# Editing a minibinder against an Atribacterota phosphoesterase

We start with an 81-residue minibinder that lays two helices, and the loop between them, across a surface made mostly of loops. That surface belongs to our target, a phosphoesterase from Atribacterota, possibly just one domain of it.

The target: MTRITVLSDTHIPQRAKDIPQQLWEEIKKADLVLHAGDAVKPSILENIAQFTPIRAVRGNMDSKELQITLPDQDVVEVDGVKIGLVHGRGAPNQVKSYVRSLFEGYDLQVLVFGHSHQPELTNENGVWYLNPGSPTDKIFTPYLSYARMEIDKGSINEIIIVSLT

The starting binder: SRRERLVEEYLEGLARDIEILVRRPGVDLEAEAASILYRLGFLGRKYRGSRRLSRKIRELAREAVRKFMEERLRRMRRRVQ

Here is the predicted structure of the unmutated complex.
Amino acid sequence: MTRITVLSDTHIPQRAKDIPQQLWEEIKKADLVLHAGDAVKPSILENIAQFTPIRAVRGNMDSKELQITLPDQDVVEVDGVKIGLVHGRGAPNQVKSYVRSLFEGYDLQVLVFGHSHQPELTNENGVWYLNPGSPTDKIFTPYLSYARMEIDKGSINEIIIVSLT
Amino acid sequence: SRRERLVEEYLEGLARDIEILVRRPGVDLEAEAASILYRLGFLGRKYRGSRRLSRKIRELAREAVRKFMEERLRRMRRRVQ
């Protein structure tokens, strides 16, 4: 069984000093972290990597360093489950359709994205679309959030968005 | 108020984001403008009761349109040459 913590749009240190302690505790229990972009500075990704392996993609507001070092998109395979990872583009209400189009024709079970800061979890034709929201945006979002997945033997046993208070 | 000061800091951050984005090579200017203007529209509706914030939001929206349009035109002139 593989426990995955999913987060995005942390904007550290530009918009927040750190992620909430509750999320740090979740990261330390995870086997893998997925970050869907807009970390901003490398330090938050480096700090997470000290505890747990991380796969990250670049977002539109990431620093020049991260624009150079991070991929634009990624596909991660966990126990036979294929997960697409991308930040997203455009107006918040257009991001999901952009992600759907970008991965059209791929054989993926989960599409993880960010950009809108809006938590979302939907299933379309057997594919999960997951936006974990933002754990740090106090201004634009309805609540602070991250997501969690549990994968075992080719099956997704859990996929949820977790609200942070 | 504390909340209004937080919103002002957020708007100052967006202003800096606009400057970064218009200078970044290869950026999708229309997509970035749509994202920023959507967020400013949301904040404008949420804070329409604040004269000060509403004015700042409208001013930033006008600035965003101007800067993205200027860069779009600049890219068009380079392609013609």

Nothing here has been assayed; the structures and all effects on binding are a model's predictions.

On the binder's first helix, Arg3 hydrogen-bonds to the backbone of target Lys138. Tyr10 and Asp17 meet target Arg15, while Asp17, Ile20 and Leu21 gather around target Met61. From the binder's loop, Arg24 reaches the backbone of target Asn60 and Asp62, and Asp28 pairs with target Arg89. On the second helix, Glu32 hydrogen-bonds to target Asn60, while Tyr38, Arg39 and Phe42 cover the area around target Pro92 and Phe140.

## 1. S35N

Our first mutant, S35N, is predicted to be helpful and becomes the running best. On the second helix, Ser35 only grazes target Gly90, Ala91, Pro92 and His115. Asparagine does likewise and also brushes target Asn60. The larger polar side chain may fill this space better, though such light contacts hardly explain the gain.

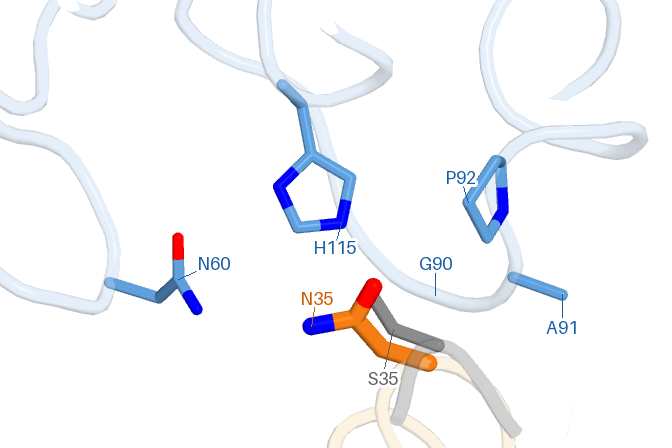
S35N beside target Asn60, Gly90, Ala91, Pro92 and His115, with the old side chain gray, the new one orange and the target blue. Dashes in these pictures mark polar contacts in a single prediction; some don't hold up in repeat predictions, and the text doesn't count them.

## 2. G13Q+D17S+R39G

For G13Q+D17S+R39G, the predicted effect is very harmful. The binder can no longer be placed reliably, so we have only the old contacts to go on. Gly13 lies near target Gln14 and Arg15, Asp17 bonds to both, and Arg39 hydrogen-bonds to the backbone of target His115. Removing polar anchors from both helices is a plausible cause, but we cannot divide the blame.

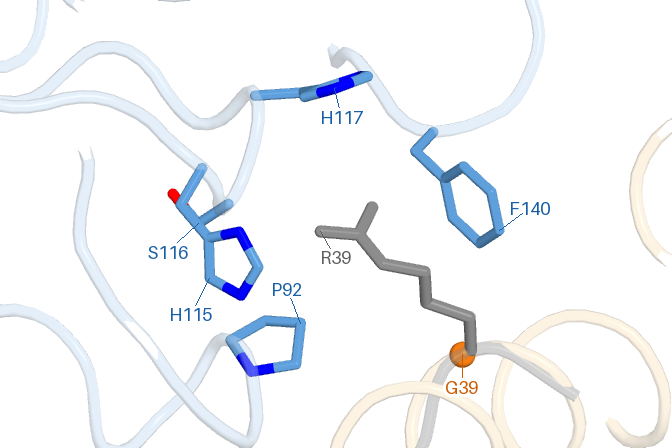
R39G laid onto the earlier design's pose, near target Pro92, His115 and Phe140.

## 3. Y10F+Y38R

Next, Y10F+Y38R is predicted to be severely harmful, again with no dependable placement. Binder Tyr10 rests against target Arg15, Ile139 and Phe140, and Tyr38 against target Ala91, Pro92 and Asn93. One edit removes just a hydroxyl, while the other trades a flat ring for a flexible, charged chain. The second looks more disruptive, although this mutant cannot separate them.

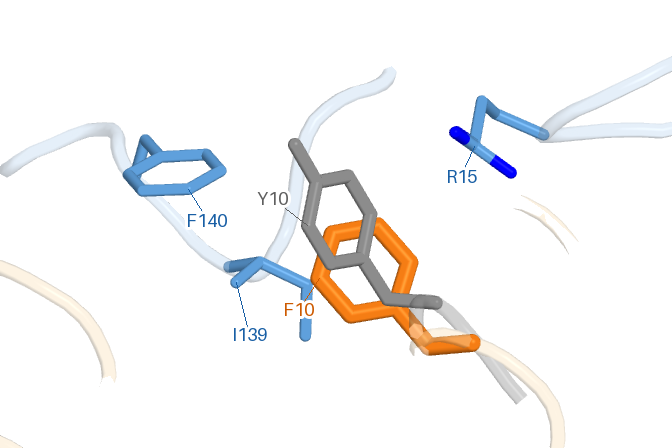
Y10F laid onto the earlier design's pose, with target Arg15, Ile139 and Phe140.

## 4. Y10E+R16E

Y10E+R16E, on the first helix, is predicted to be helpful, and we carry both edits forward. Glu10 keeps the tyrosine's neighbours and adds a salt bridge to target Arg15, which also gains a hydrogen bond to the backbone of binder Gly13. Position 16 has no lasting target contact before or after. Charge pairing with Arg15 is the likely explanation, but neither edit is tested alone.

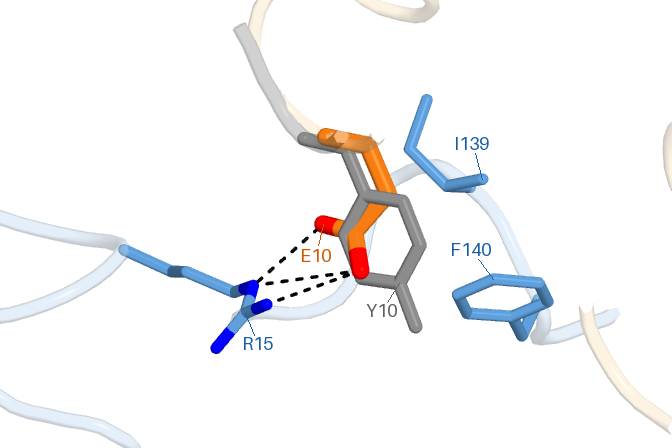
Y10E among target Arg15, Ile139 and Phe140.

## 5. R39G

Now take R39G by itself: it is predicted to be harmful, so the arginine stays. Binder Arg39 leans on target Pro92 and Phe140 while bonding to the His115 backbone. Glycine keeps only a faint touch on Phe140. Elsewhere, binder Gly13 loses its bond to target Arg15, and binder Asn35 loosens against target His115. This site appears to reward a long side chain that can donate a hydrogen bond.

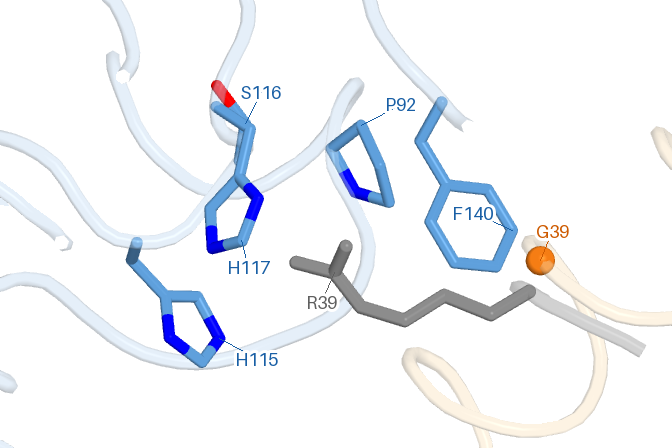
R39G with target Pro92, His115, Ser116, His117 and Phe140.

## 6. A34F

The prediction for A34F, on the second helix, is that it is harmful. Ala34 just skims target Ala91, whereas phenylalanine presses against Ala91 and Gln94. But binder Asn35 and Arg39 lose their packing with target His115 and Pro92, respectively. The ring seems to gain its contacts by displacing its neighbours, and we keep the alanine.

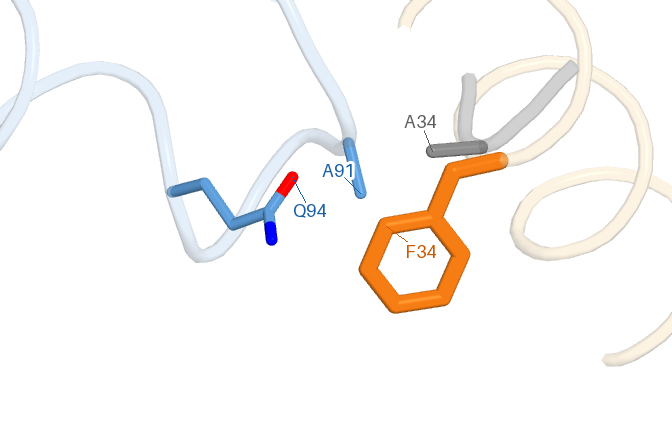
A34F beside target Ala91 and Gln94.

## 7. G13F+L14M+F42Q

G13F+L14M+F42Q is predicted to be helpful, and all three edits enter the running best. Phe13 lies against target Gln14 and Arg15, replacing the glycine's backbone hydrogen bond. Met14, like the leucine, only brushes target Arg15 and Phe140. Gln42 gives up most of the old ring's contact with Phe140, and binder Asn35 eases off target His115. New packing at position 13 may outweigh those losses, but the credit belongs to the set.

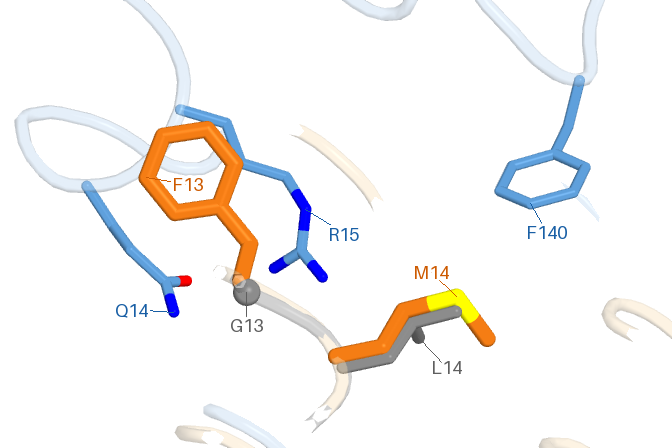
G13F and L14M with target Gln14, Arg15 and Phe140.

## 8. N35D

N35D is predicted to be harmless, with no gain, so Asn35 remains. Both side chains lightly touch target Asn60, Gly90, Ala91, Pro92 and His115. Since asparagine improves on serine and aspartate matches asparagine, size may matter more here than charge.

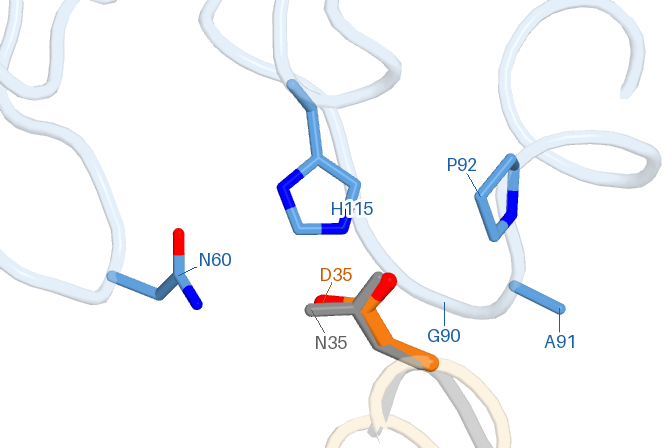
N35D near target Asn60, Gly90, Ala91, Pro92 and His115.

## 9. R3Q+R24S+E32R

Together, R3Q+R24S+E32R are predicted to be very harmful. Each edit removes hydrogen bonding: Gln3 to the backbone of target Lys138, Ser24 to the backbone of target Asn60 and Asp62, and Arg32 to Asn60, which it still touches. Binder Ile20 and Leu21 also come away from target Met61. New contacts with target His115 and Ser116 apparently cannot make up for this, though each edit's share is unknown.

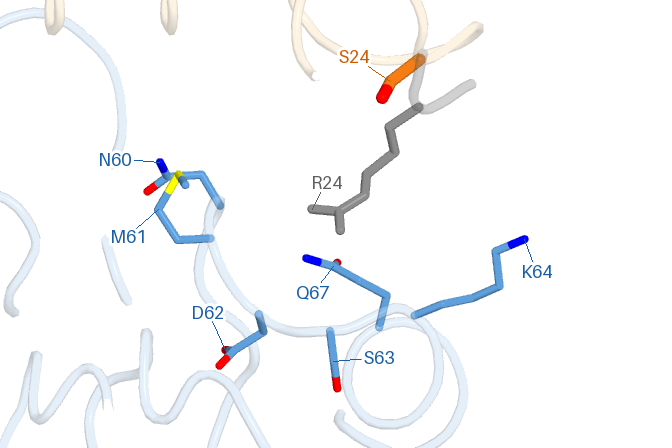
R24S with target Asn60, Met61, Asp62 and Gln67.

## 10. I20M

With I20M, the predicted effect is harmless, and the running best is unchanged. Both side chains reach from the first helix to sit against target Met61, which suggests that either supplies the hydrophobic surface this spot needs.

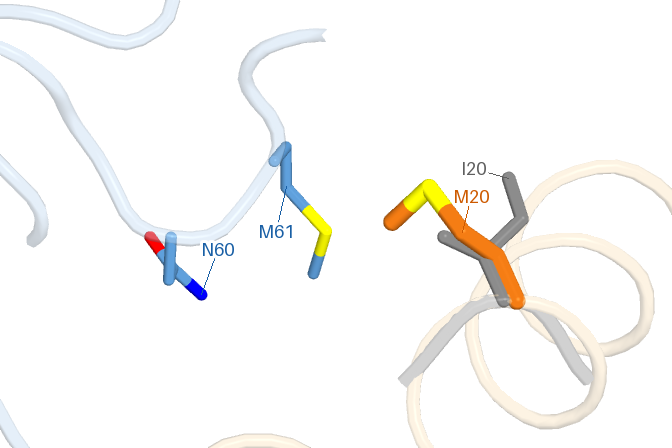
I20M beside target Asn60 and Met61.

## 11. R3L+E16I+D17N

R3L+E16I+D17N is predicted to be harmful and is left behind. Leucine's side chain cannot hydrogen-bond to target Lys138, and position 16 stays out of steady contact. Asn17 still meets target Met61 but loses the salt bridge to Arg15 and the hydrogen bond to Gln14, while binder Ile20 slips off Met61. The lost polar links probably matter, though we cannot say which matters most.

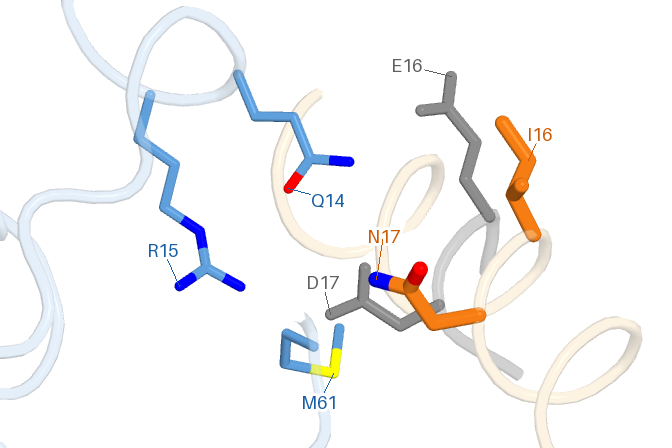
D17N and E16I with target Gln14, Arg15 and Met61.

## 12. Y38L

The single edit Y38L is predicted to be severely harmful. Tyrosine spans target Ala91, Pro92 and Asn93, whereas leucine holds only Pro92. Binder Ala31 also leaves target Arg89, and a new bond from binder Arg39 to the backbone of target Ser116 does not compensate. Aromatic rings often stack well on proline, and this loop seems to want a broad, flat partner. That would also fit the earlier mutant containing Y38R.

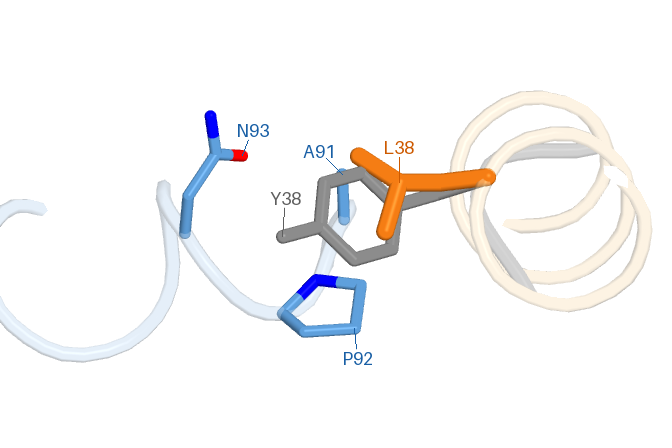
Y38L against target Ala91, Pro92 and Asn93.

## 13. E10L+A34H+R39L

E10L+A34H+R39L comes out as very harmful in the prediction, leaving no trustworthy bound arrangement. Leucines can reproduce neither Glu10's salt bridge to target Arg15 nor Arg39's bond to target His115. Histidine adds bulk beside target Ala91, where phenylalanine was unfavorable. Any of these could contribute.

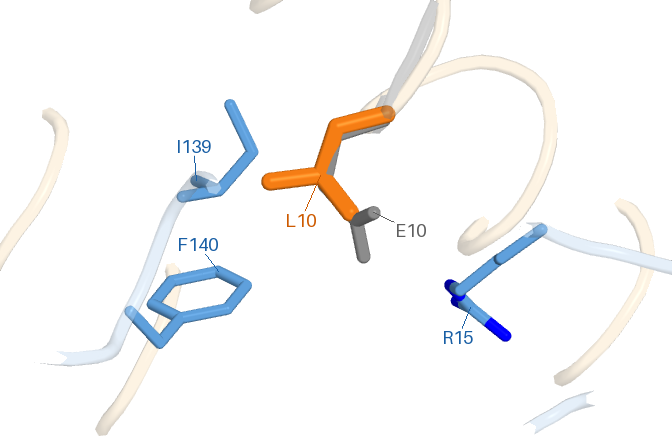
E10L laid onto the earlier design's pose, with target Arg15, Ile139 and Phe140.

## 14. E16D

E16D is predicted to be harmless but no better, so we keep Glu16. Neither acid has a steady partner on the target. Binder Arg2 moves near the similarly charged target Lys138, at no evident cost.

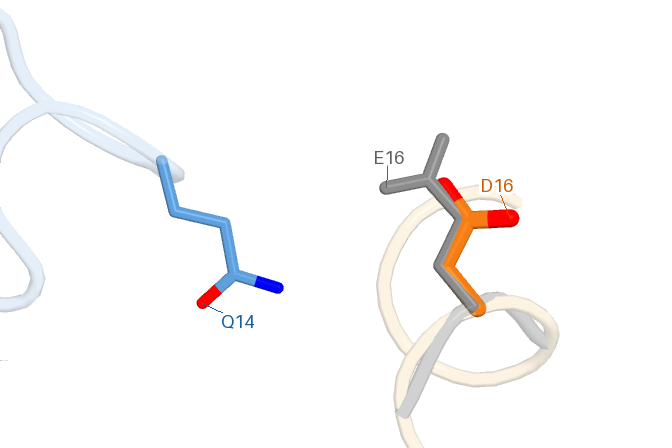
E16D shown with target Gln14.

## 15. A31L+R39E

A31L+R39E is predicted to be strongly harmful, and the binder's position becomes uncertain. Ala31 sits against target Arg89, where leucine may be crowded. Glutamate at binder position 39 reverses the charge and cannot donate arginine's hydrogen bond to the target backbone. That fits the result for R39G, although A31L may share the blame.

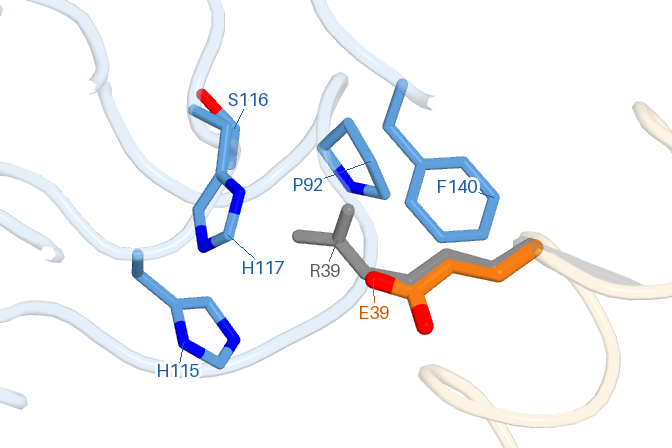
R39E laid onto the earlier design's pose, near target Pro92, His115 and Phe140.

## The final design and what the target wants

The overall best is mutant 7, carrying Y10E+G13F+L14M+R16E+S35N+F42Q. It is predicted to be far better than the start, with a confidently modelled interface.

Its sequence: SRRERLVEEELEFMAEDIEILVRRPGVDLEAEAANILYRLGQLGRKYRGSRRLSRKIRELAREAVRKFMEERLRRMRRRVQ

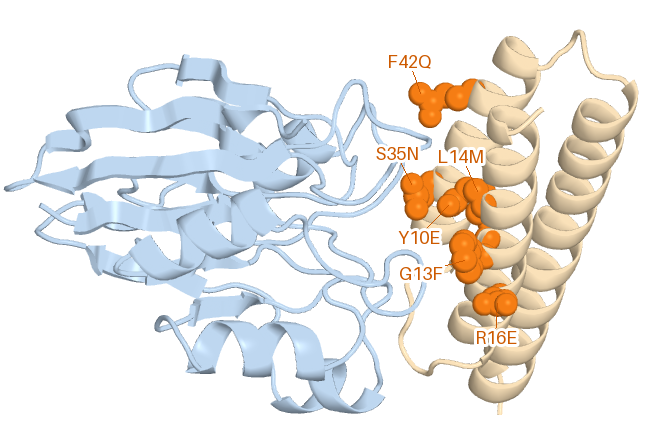
The final complex, with the target pale blue, the binder pale orange and the side chains that differ from the start as orange spheres.

On the binder's first helix, the predictions favor surrounding target Arg15 with acids at 10 and 17 and a ring at 13, although that evidence comes from combined edits. They favor hydrophobic side chains at 20 and 21 against target Met61, and keeping the hydrogen bonds of binder Arg3, Arg24 and Glu32. Binder Asp28 pairs with target Arg89 and binder Leu43 meets target Phe140, but neither is tested.

On the second helix, single edits give clearer guidance. The predictions favor tyrosine at 38 over target Pro92, arginine at 39 reaching the backbone of target His115, and asparagine or aspartate at 35. They disfavor bulk at 34, possibly also at 31, and mutants that strip away the side chains anchoring the binder to the target's loops.